Biochemist: What are we starting from?

Structural biologist: A 77-residue minibinder against the regulatory protein RecX from Pelistega. All structures and outcomes here come from prediction rather than measurement, so real binding could differ.

Biochemist: The target sequence is: MNNCSDDNQRSQSDNQRQQRARAQRSISDTTLPKEVNLLTKAVTLLSSREYSAHELRKKLSHYSDDSDKIEEVIQRLQKENWQSDQRFMDNFVSFRQGKWGNLKILQSLKTHQLSSESLNELKETLKETELSRALEVWEKKFHGQKAQTPQEKAKQIRFLSSRGFSSEVIRKIVL

The starting binder is: MSEEEEELIAEFEAYLEDNDGNADKIIRAVKAWLEKQEKKVDDKEQKKLLMRRALRLLPWLLDLAEDLEEYKKSSSQ

Computed backbone of the complex, before any changes:
Amino acid sequence: MNNCSDDNQRSQSDNQRQQRARAQRSISDTTLPKEVNLLTKAVTLLSSREYSAHELRKKLSHYSDDSDKIEEVIQRLQKENWQSDQRFMDNFVSFRQGKWGNLKILQSLKTHQLSSESLNELKETLKETELSRALEVWEKKFHGQKAQTPQEKAKQIRFLSSRGFSSEVIRKIVL
Amino acid sequence: MSEEEEELIAEFEAYLEDNDGNADKIIRAVKAWLEKQEKKVDDKEQKKLLMRRALRLLPWLLDLAEDLEEYKKSSSQ
């Protein structure tokens, strides 16, 4: 029964150590002659790929607690068109629409705090191509072989469903 | 390296001789260069490629400016 008491004390001690370590890092960062330049960090991130403003804000918060300064950087990058949520969305879709159905694409985008208008417009555009995209994915996986048995149909339905294709589209291909 | 990228680098080497290499100024100069290049192109996809090229060069130019400022400080001592 000593392990239960020791675990409680260790948990409280770990929290104090974490708080002291965070305070120590903050003091050390303050005393360093080279401050982290948020604008330079943001540009470096954007140089590797497109980011949503939400994702970029989250990444920059690792380097600064000053949310007003982070927002100033993001708004400048948007104004100068270095960052664009629309380009992020278009790029995200272009790399994934050949592999994923609409449900998976849209669900994955929900965490980026994109506007309802942008997501609804994307949803309508994706509806127009989902069947042809699903046919390509199905052809690649199953080599054009139509399922003949209930077991084969279930396998093909599960595969296309796991890729996020809608029930309507899956039915047209498998059933 | 493309001819446009070589022109950009040469312009920035000259720019850095006259300026302090401030990150804000460097990004503004690259934006101005990008806008000049975009006027030569009508295609939307080509303009996106130009913007991506500028973004890929920016970290290198910012590192270069920092290194040159460090060298100038060491040389003046």

How does it sit?

Structural biologist: Its second and third helices face RecX. Binder I27, K31, L34, M51, A54, L55 and L58 surround target W82, while D24 and R52 form salt bridges with target R76 and E50. This is our first template, the best design so far, on which substitutions are made.

Biochemist: The first trial is D24Q/M51Y/P59H. Besides D24's salt bridge, M51 lies against target W82 and R87, and P59 against S47. What happens?

Structural biologist: The variant is expected to be a much weaker binder, with no reliable placement on RecX. Lost charge or added bulk could be responsible.

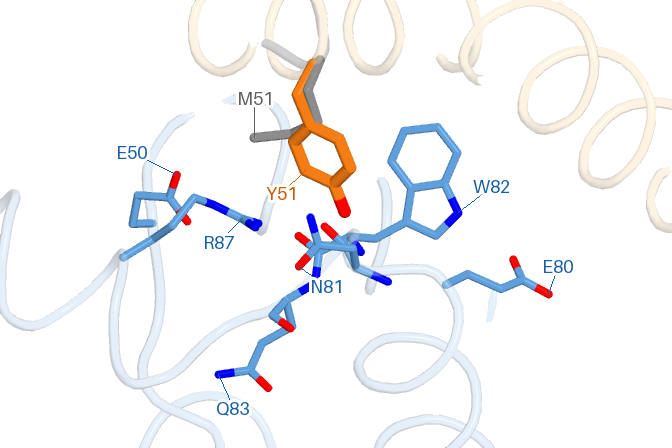
M51Y near target W82 and R87, with the old side chain gray, the new one orange and target residues blue. In every panel, a dashed line is a polar contact in that particular model; some don't hold up in repeat predictions, and the text doesn't count them.

Biochemist: And K31A? That lysine touches target E80 and W82 and hydrogen-bonds to E80's backbone.

Structural biologist: Weaker binding is predicted. The binder shifts, and alanine keeps only the W82 contact. Losing the hold on E80 probably matters in this template.

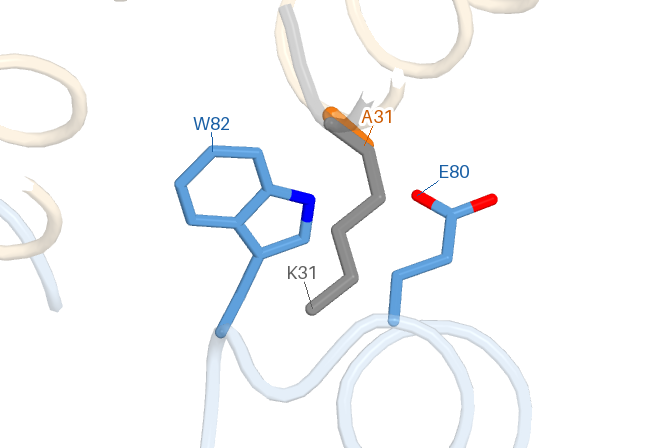
K31A beside target E80 and W82.

Biochemist: What about A32R/P59A/E69M/K73R? Only P59 has a steady contact, with target S47.

Structural biologist: This is expected to be a stronger binder, and becomes the template. The binder repositions: A59 grazes target T40, V43 and T44, and binder I27 and R28 reach E80. The other three new residues make no steady contact. Replacing proline may relax the helix, though its contribution isn't isolated.

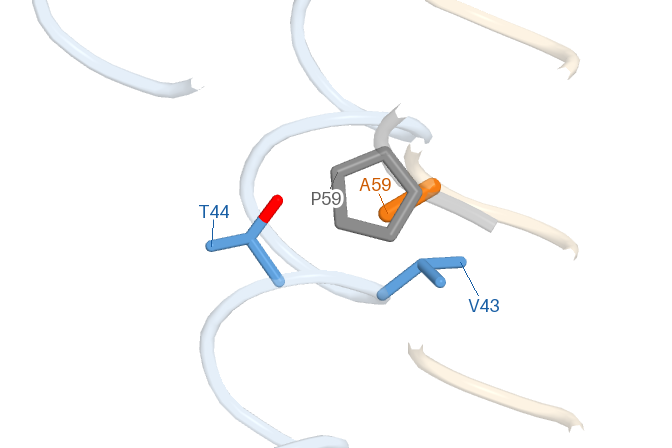
P59A facing target V43 and T44.

Biochemist: Next is I27L/V30G/R56K. I27 now touches target L39 and E80, V30 rests on W82, and R56 brushes S47.

Structural biologist: We expect a stronger binder, so all three are carried forward. L27 contacts target L39, R76, L77 and W82, and its backbone hydrogen-bonds to W82. G30 and K56 make only faint contact. Leucine's shape and the room left by glycine may together allow a closer fit.

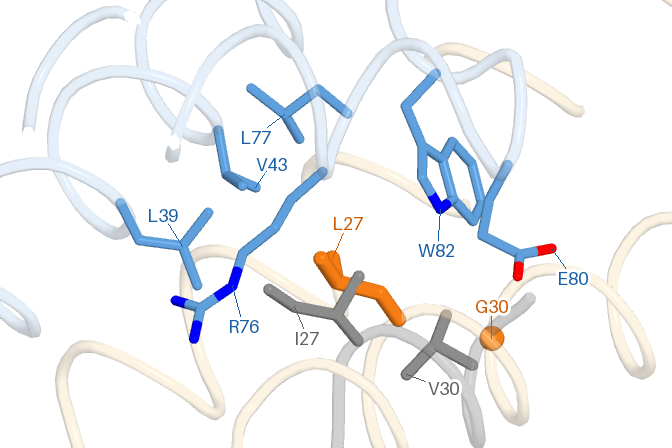
I27L and V30G near target L39, R76, L77 and W82.

Biochemist: How does R73L fare? The arginine only skims target P33.

Structural biologist: It comes out as a weaker binder in the prediction. Leucine has no steady contact and the binder moves, but the contacts don't really explain the loss.

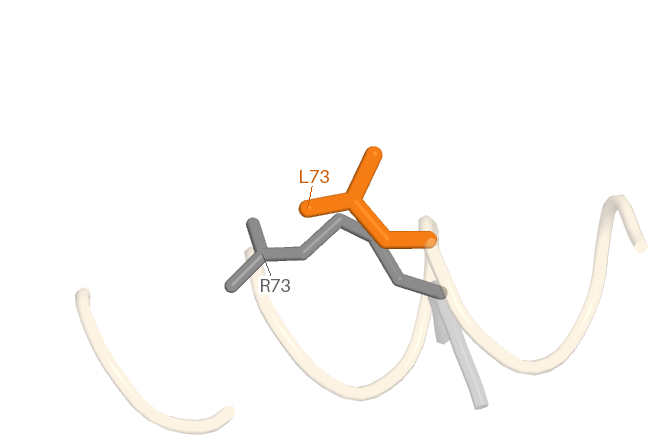
R73L, with no target residue close enough to draw.

Biochemist: Then L34K/A59L/R73Q? L34 sits on target W82, A59 on V43 and T44, and R73 near P33.

Structural biologist: Binding is expected to be far weaker. K34 and L59 keep those partners and Q73 has none, but the binder shifts and R52 loses a hydrogen bond to the backbone of target R49. A charge beside tryptophan or extra bulk at 59 may spoil the fit.

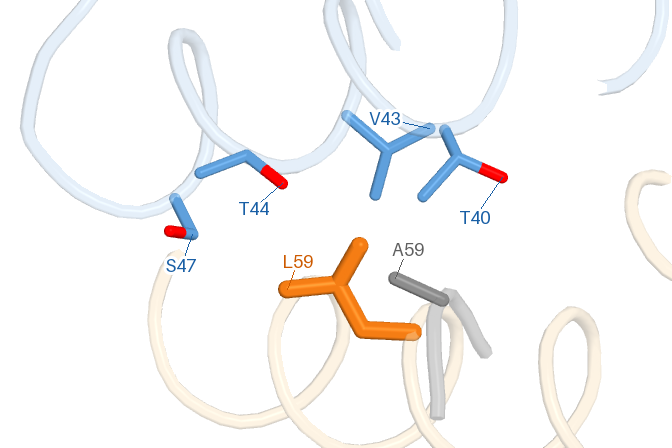
A59L opposite target V43 and T44.

Biochemist: Take A29E/K44E/L55K. Of these, only L55 steadily touches the target, at L46, S47 and W82.

Structural biologist: That gives a weaker predicted binder. K55 keeps those contacts, hydrogen-bonds to L46's backbone and pairs with target E50, but also approaches the positive R87. Repulsion and a charge in a greasy patch plausibly outweigh the gains.

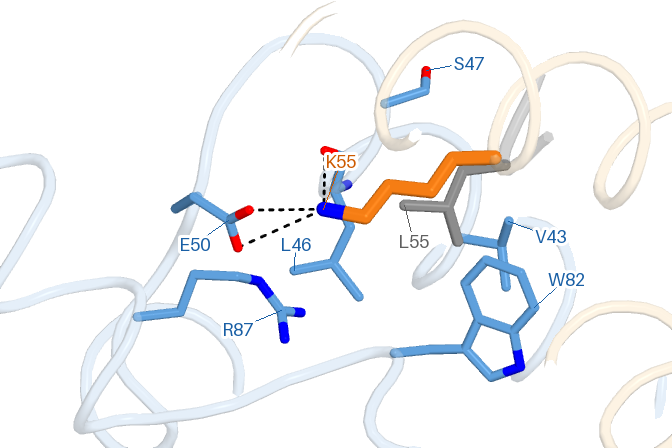
L55K among target L46, E50, W82 and R87.

Biochemist: And D18G/K31A/L55E? D18 is in a loop without steady contact, K31 holds target E80 and W82, and L55 covers that same patch.

Structural biologist: A much weaker binder is expected, and no convincing complex forms. Position 55 may dislike either charge, although the other substitutions confound this.

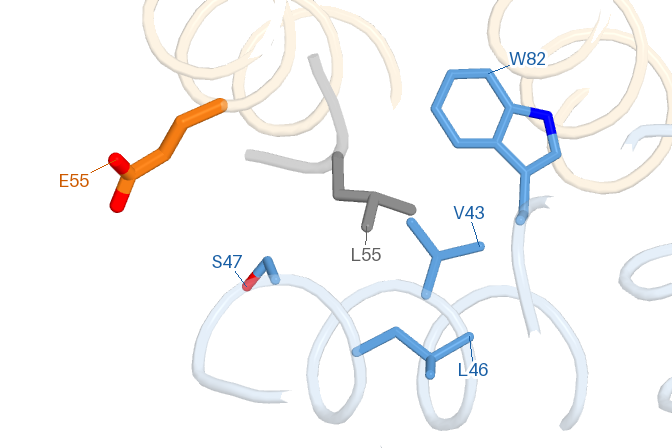
L55E near target V43, L46 and W82.

Biochemist: What of D24E/R28Y/L34W/A59N? The old residues meet target R76, E80, W82 and the V43–T44 pair, respectively.

Structural biologist: Predicted binding falls sharply, leaving no trustworthy arrangement to inspect. Four contacts change together, so none can be singled out.

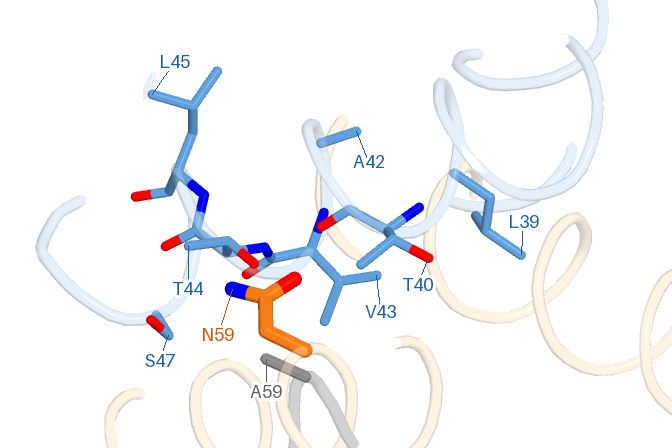
A59N near target T40, V43 and T44.

Biochemist: Now L27M/A59I/S74P/Q77T. L27 nestles among target L39, R76, L77 and W82, and A59 meets V43 and T44. The other two have no steady partner.

Structural biologist: This should be a far weaker binder, by the prediction. M27 reaches target V43 but loses R76, L77 and the hydrogen bond to W82. I59 keeps its partners, while binder R52 loses both backbone hydrogen bonds. Either interface substitution could be displacing the helices.

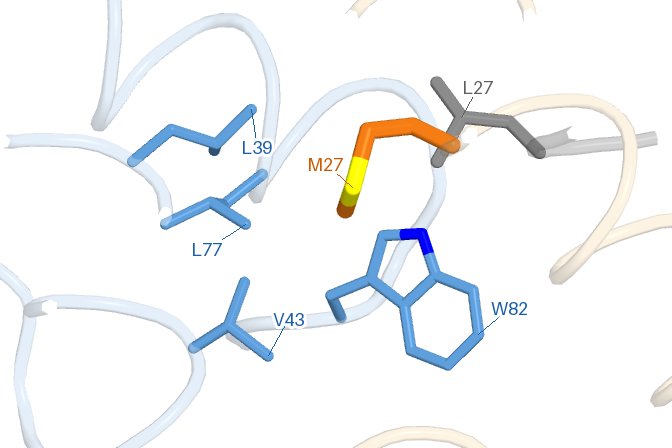
L27M among target L39, V43, L77 and W82.

Biochemist: What does L58A do? That leucine leans on target W82.

Structural biologist: Alone, it is expected to make a much weaker binder. Alanine leaves W82 and just grazes V43. The binder shifts, and L27 loses target L77 and its hydrogen bond to W82, suggesting that L58's bulk supports the surrounding cluster.

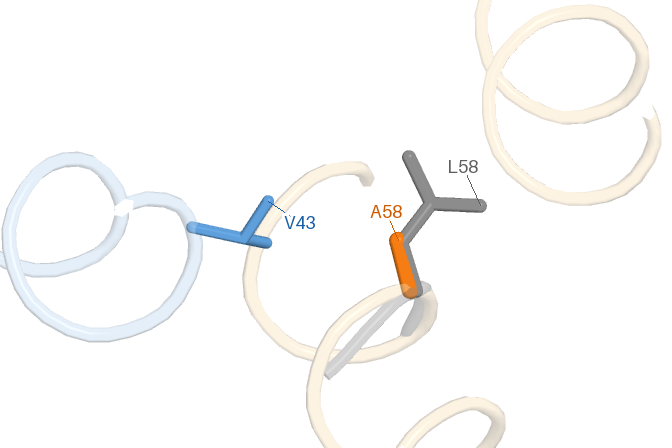
L58A beside target V43.

Biochemist: And D24Q/G30I/D63Y? D24 pairs with target R76, while G30 and D63 lightly touch W82 and T40.

Structural biologist: The expectation is a weaker binder. I30 and Y63 make fuller contact with those partners, but Q24 cannot form the salt bridge, and binder A59 leaves target V43 and T44. The added bulk apparently doesn't compensate.

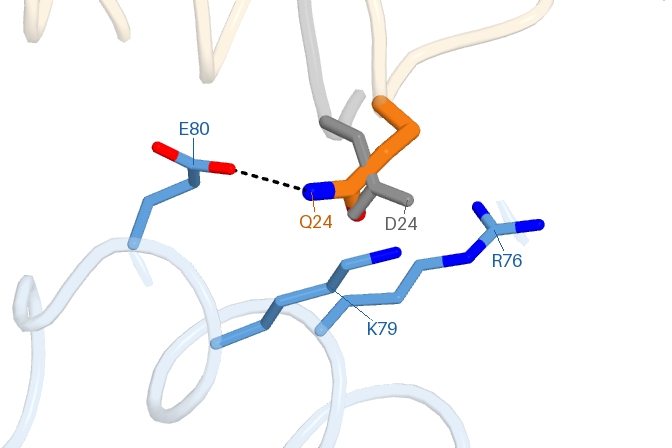
D24Q near target R76, K79 and E80.

Biochemist: Next, G21A/D24N/K56E/Q77N. D24 has its salt bridge, K56 brushes target S47, and the others lack steady contacts.

Structural biologist: It is expected to bind far more weakly and finds no dependable position. Neutralizing D24 is again a suspect, though not an isolated one.

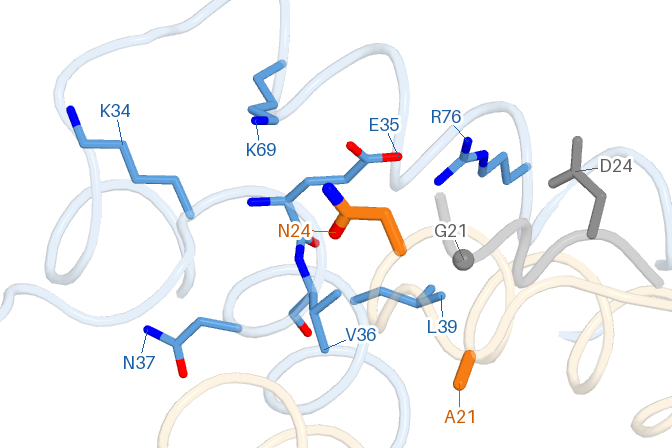
D24N and G21A near target V36, L39 and R76.

Biochemist: What about A23R/A59M/E66L/R73V? A23 and R73 skim target L39 and P33, A59 meets V43 and T44, and E66 hydrogen-bonds to T40.

Structural biologist: We expect a much weaker binder, with its placement unresolved. Leucine cannot supply that side-chain hydrogen bond, and larger residues at 23 and 59 may crowd the target.

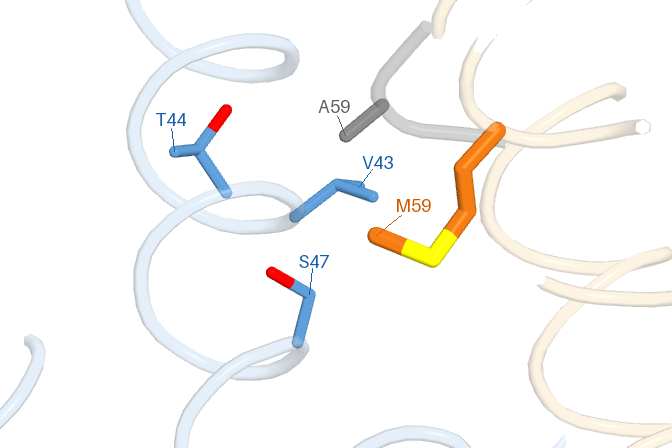
A59M facing target V43, T44 and S47.

Biochemist: Then R52S/L58M/Q77D? R52 pairs with target E50 and hydrogen-bonds to the backbone of L46 and R49. L58 rests on W82, and Q77 has no steady contact.

Structural biologist: The result is a weaker predicted binder. S52 makes only a hydrogen bond to target S47's backbone. M58 touches V43 and W82, but binder L27 loses W82 and L77. Serine is probably too short to replace arginine's network, and methionine may disturb the cluster.

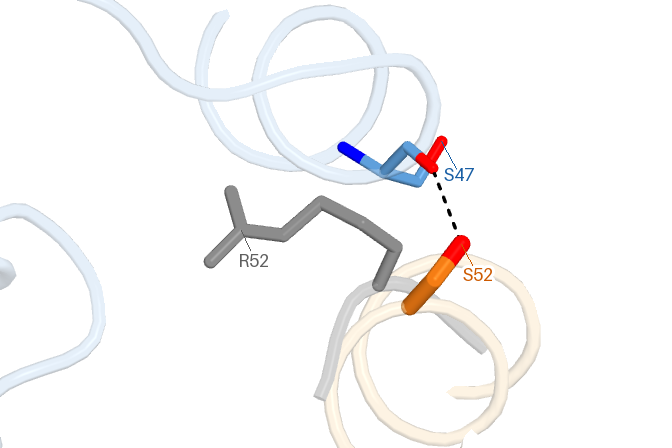
R52S beside target S47.

Biochemist: And K31A on this template? The lysine still touches target W82 and E80, hydrogen bond included.

Structural biologist: Here it is expected to be a stronger binder, and becomes the template. A31 keeps W82, and binder E66 gains contact with target N37. The contacts don't fully explain the reversal, but binder R28 now also holds E80, perhaps making the lysine dispensable.

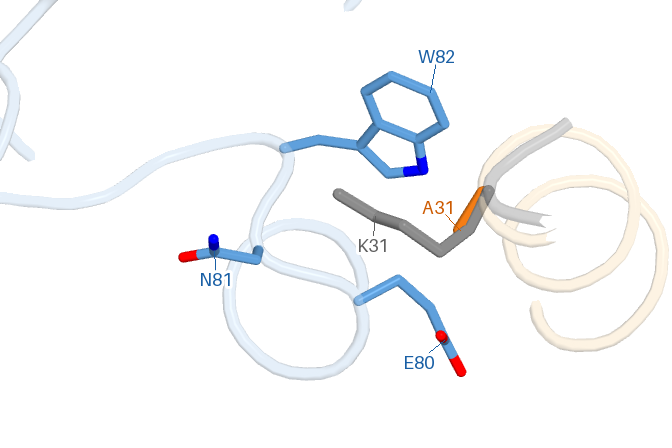
K31A near target E80, N81 and W82.

Biochemist: How about L27D/M51W/L55M/R73A? L27 contacts target R76, L77 and W82; M51 meets R87; L55 covers L46, S47 and W82; and R73 skims P33.

Structural biologist: A far weaker binder is predicted, without a credible docked structure. Burying aspartate in a largely nonpolar pocket is likely costly, though the other substitutions may contribute.

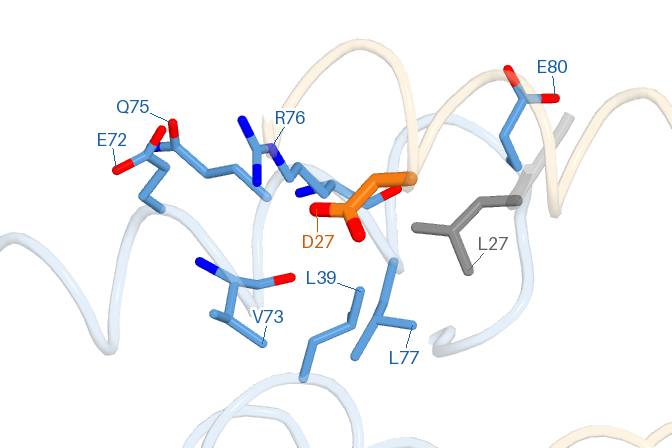
L27D near target L39, R76 and L77.

Biochemist: And L27F alone, in that same pocket?

Structural biologist: It is expected to be a much weaker binder. Phenylalanine keeps target L77, W82 and the hydrogen bond, and adds L39 and V43. But the binder shifts, and residues 20, 23 and 27 lose contacts with target R76. The ring seems too bulky for the original seating.

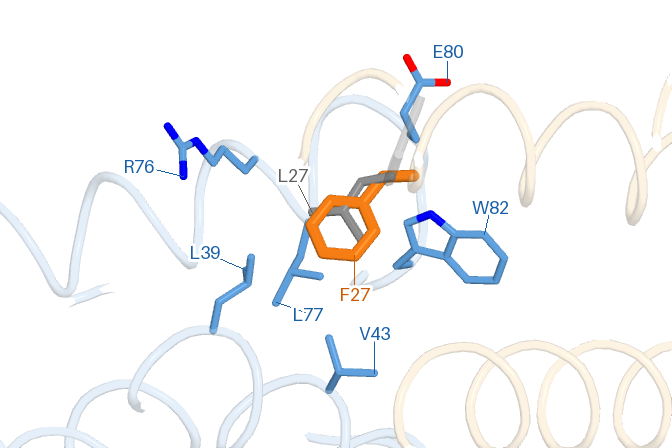
L27F among target L39, V43, L77 and W82.

Biochemist: Which design is best overall?

Structural biologist: The one carrying I27L/V30G/K31A/A32R/R56K/P59A/E69M/K73R. It is expected to be a much stronger binder than the start, and its interface is confidently predicted.

Its sequence is: MSEEEEELIAEFEAYLEDNDGNADKILRAGARWLEKQEKKVDDKEQKKLLMRRALKLLAWLLDLAEDLMEYKRSSSQ

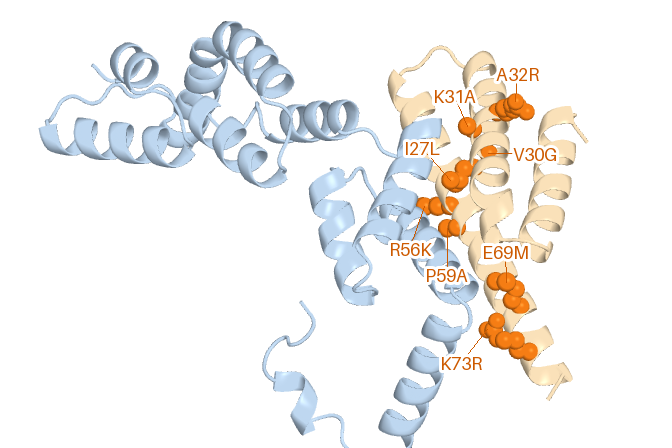
The final complex, with the target pale blue, the binder pale orange and side chains that differ from the start as orange spheres.

Biochemist: So what does this target want?

Structural biologist: The predictions favor a closely fitted nonpolar cluster around target W82, with binder leucines at 27, 34, 55 and 58. The clearest evidence is against phenylalanine at 27 and alanine at 58. They also favor alanine at 59, facing target V43 and T44, although the larger alternatives all came with other substitutions. Alanine at 31 helps only in the later template.

Around that core, the favored design places binder D20 and D24 against target R76, R28 against E80, R52 against E50 and the nearby backbone, and E66 against T40. Arginine at 73 beats leucine for unclear reasons. The predictions argue against putting charges into the nonpolar cluster, removing the flanking salt bridges, or adding bulk merely to gain contacts.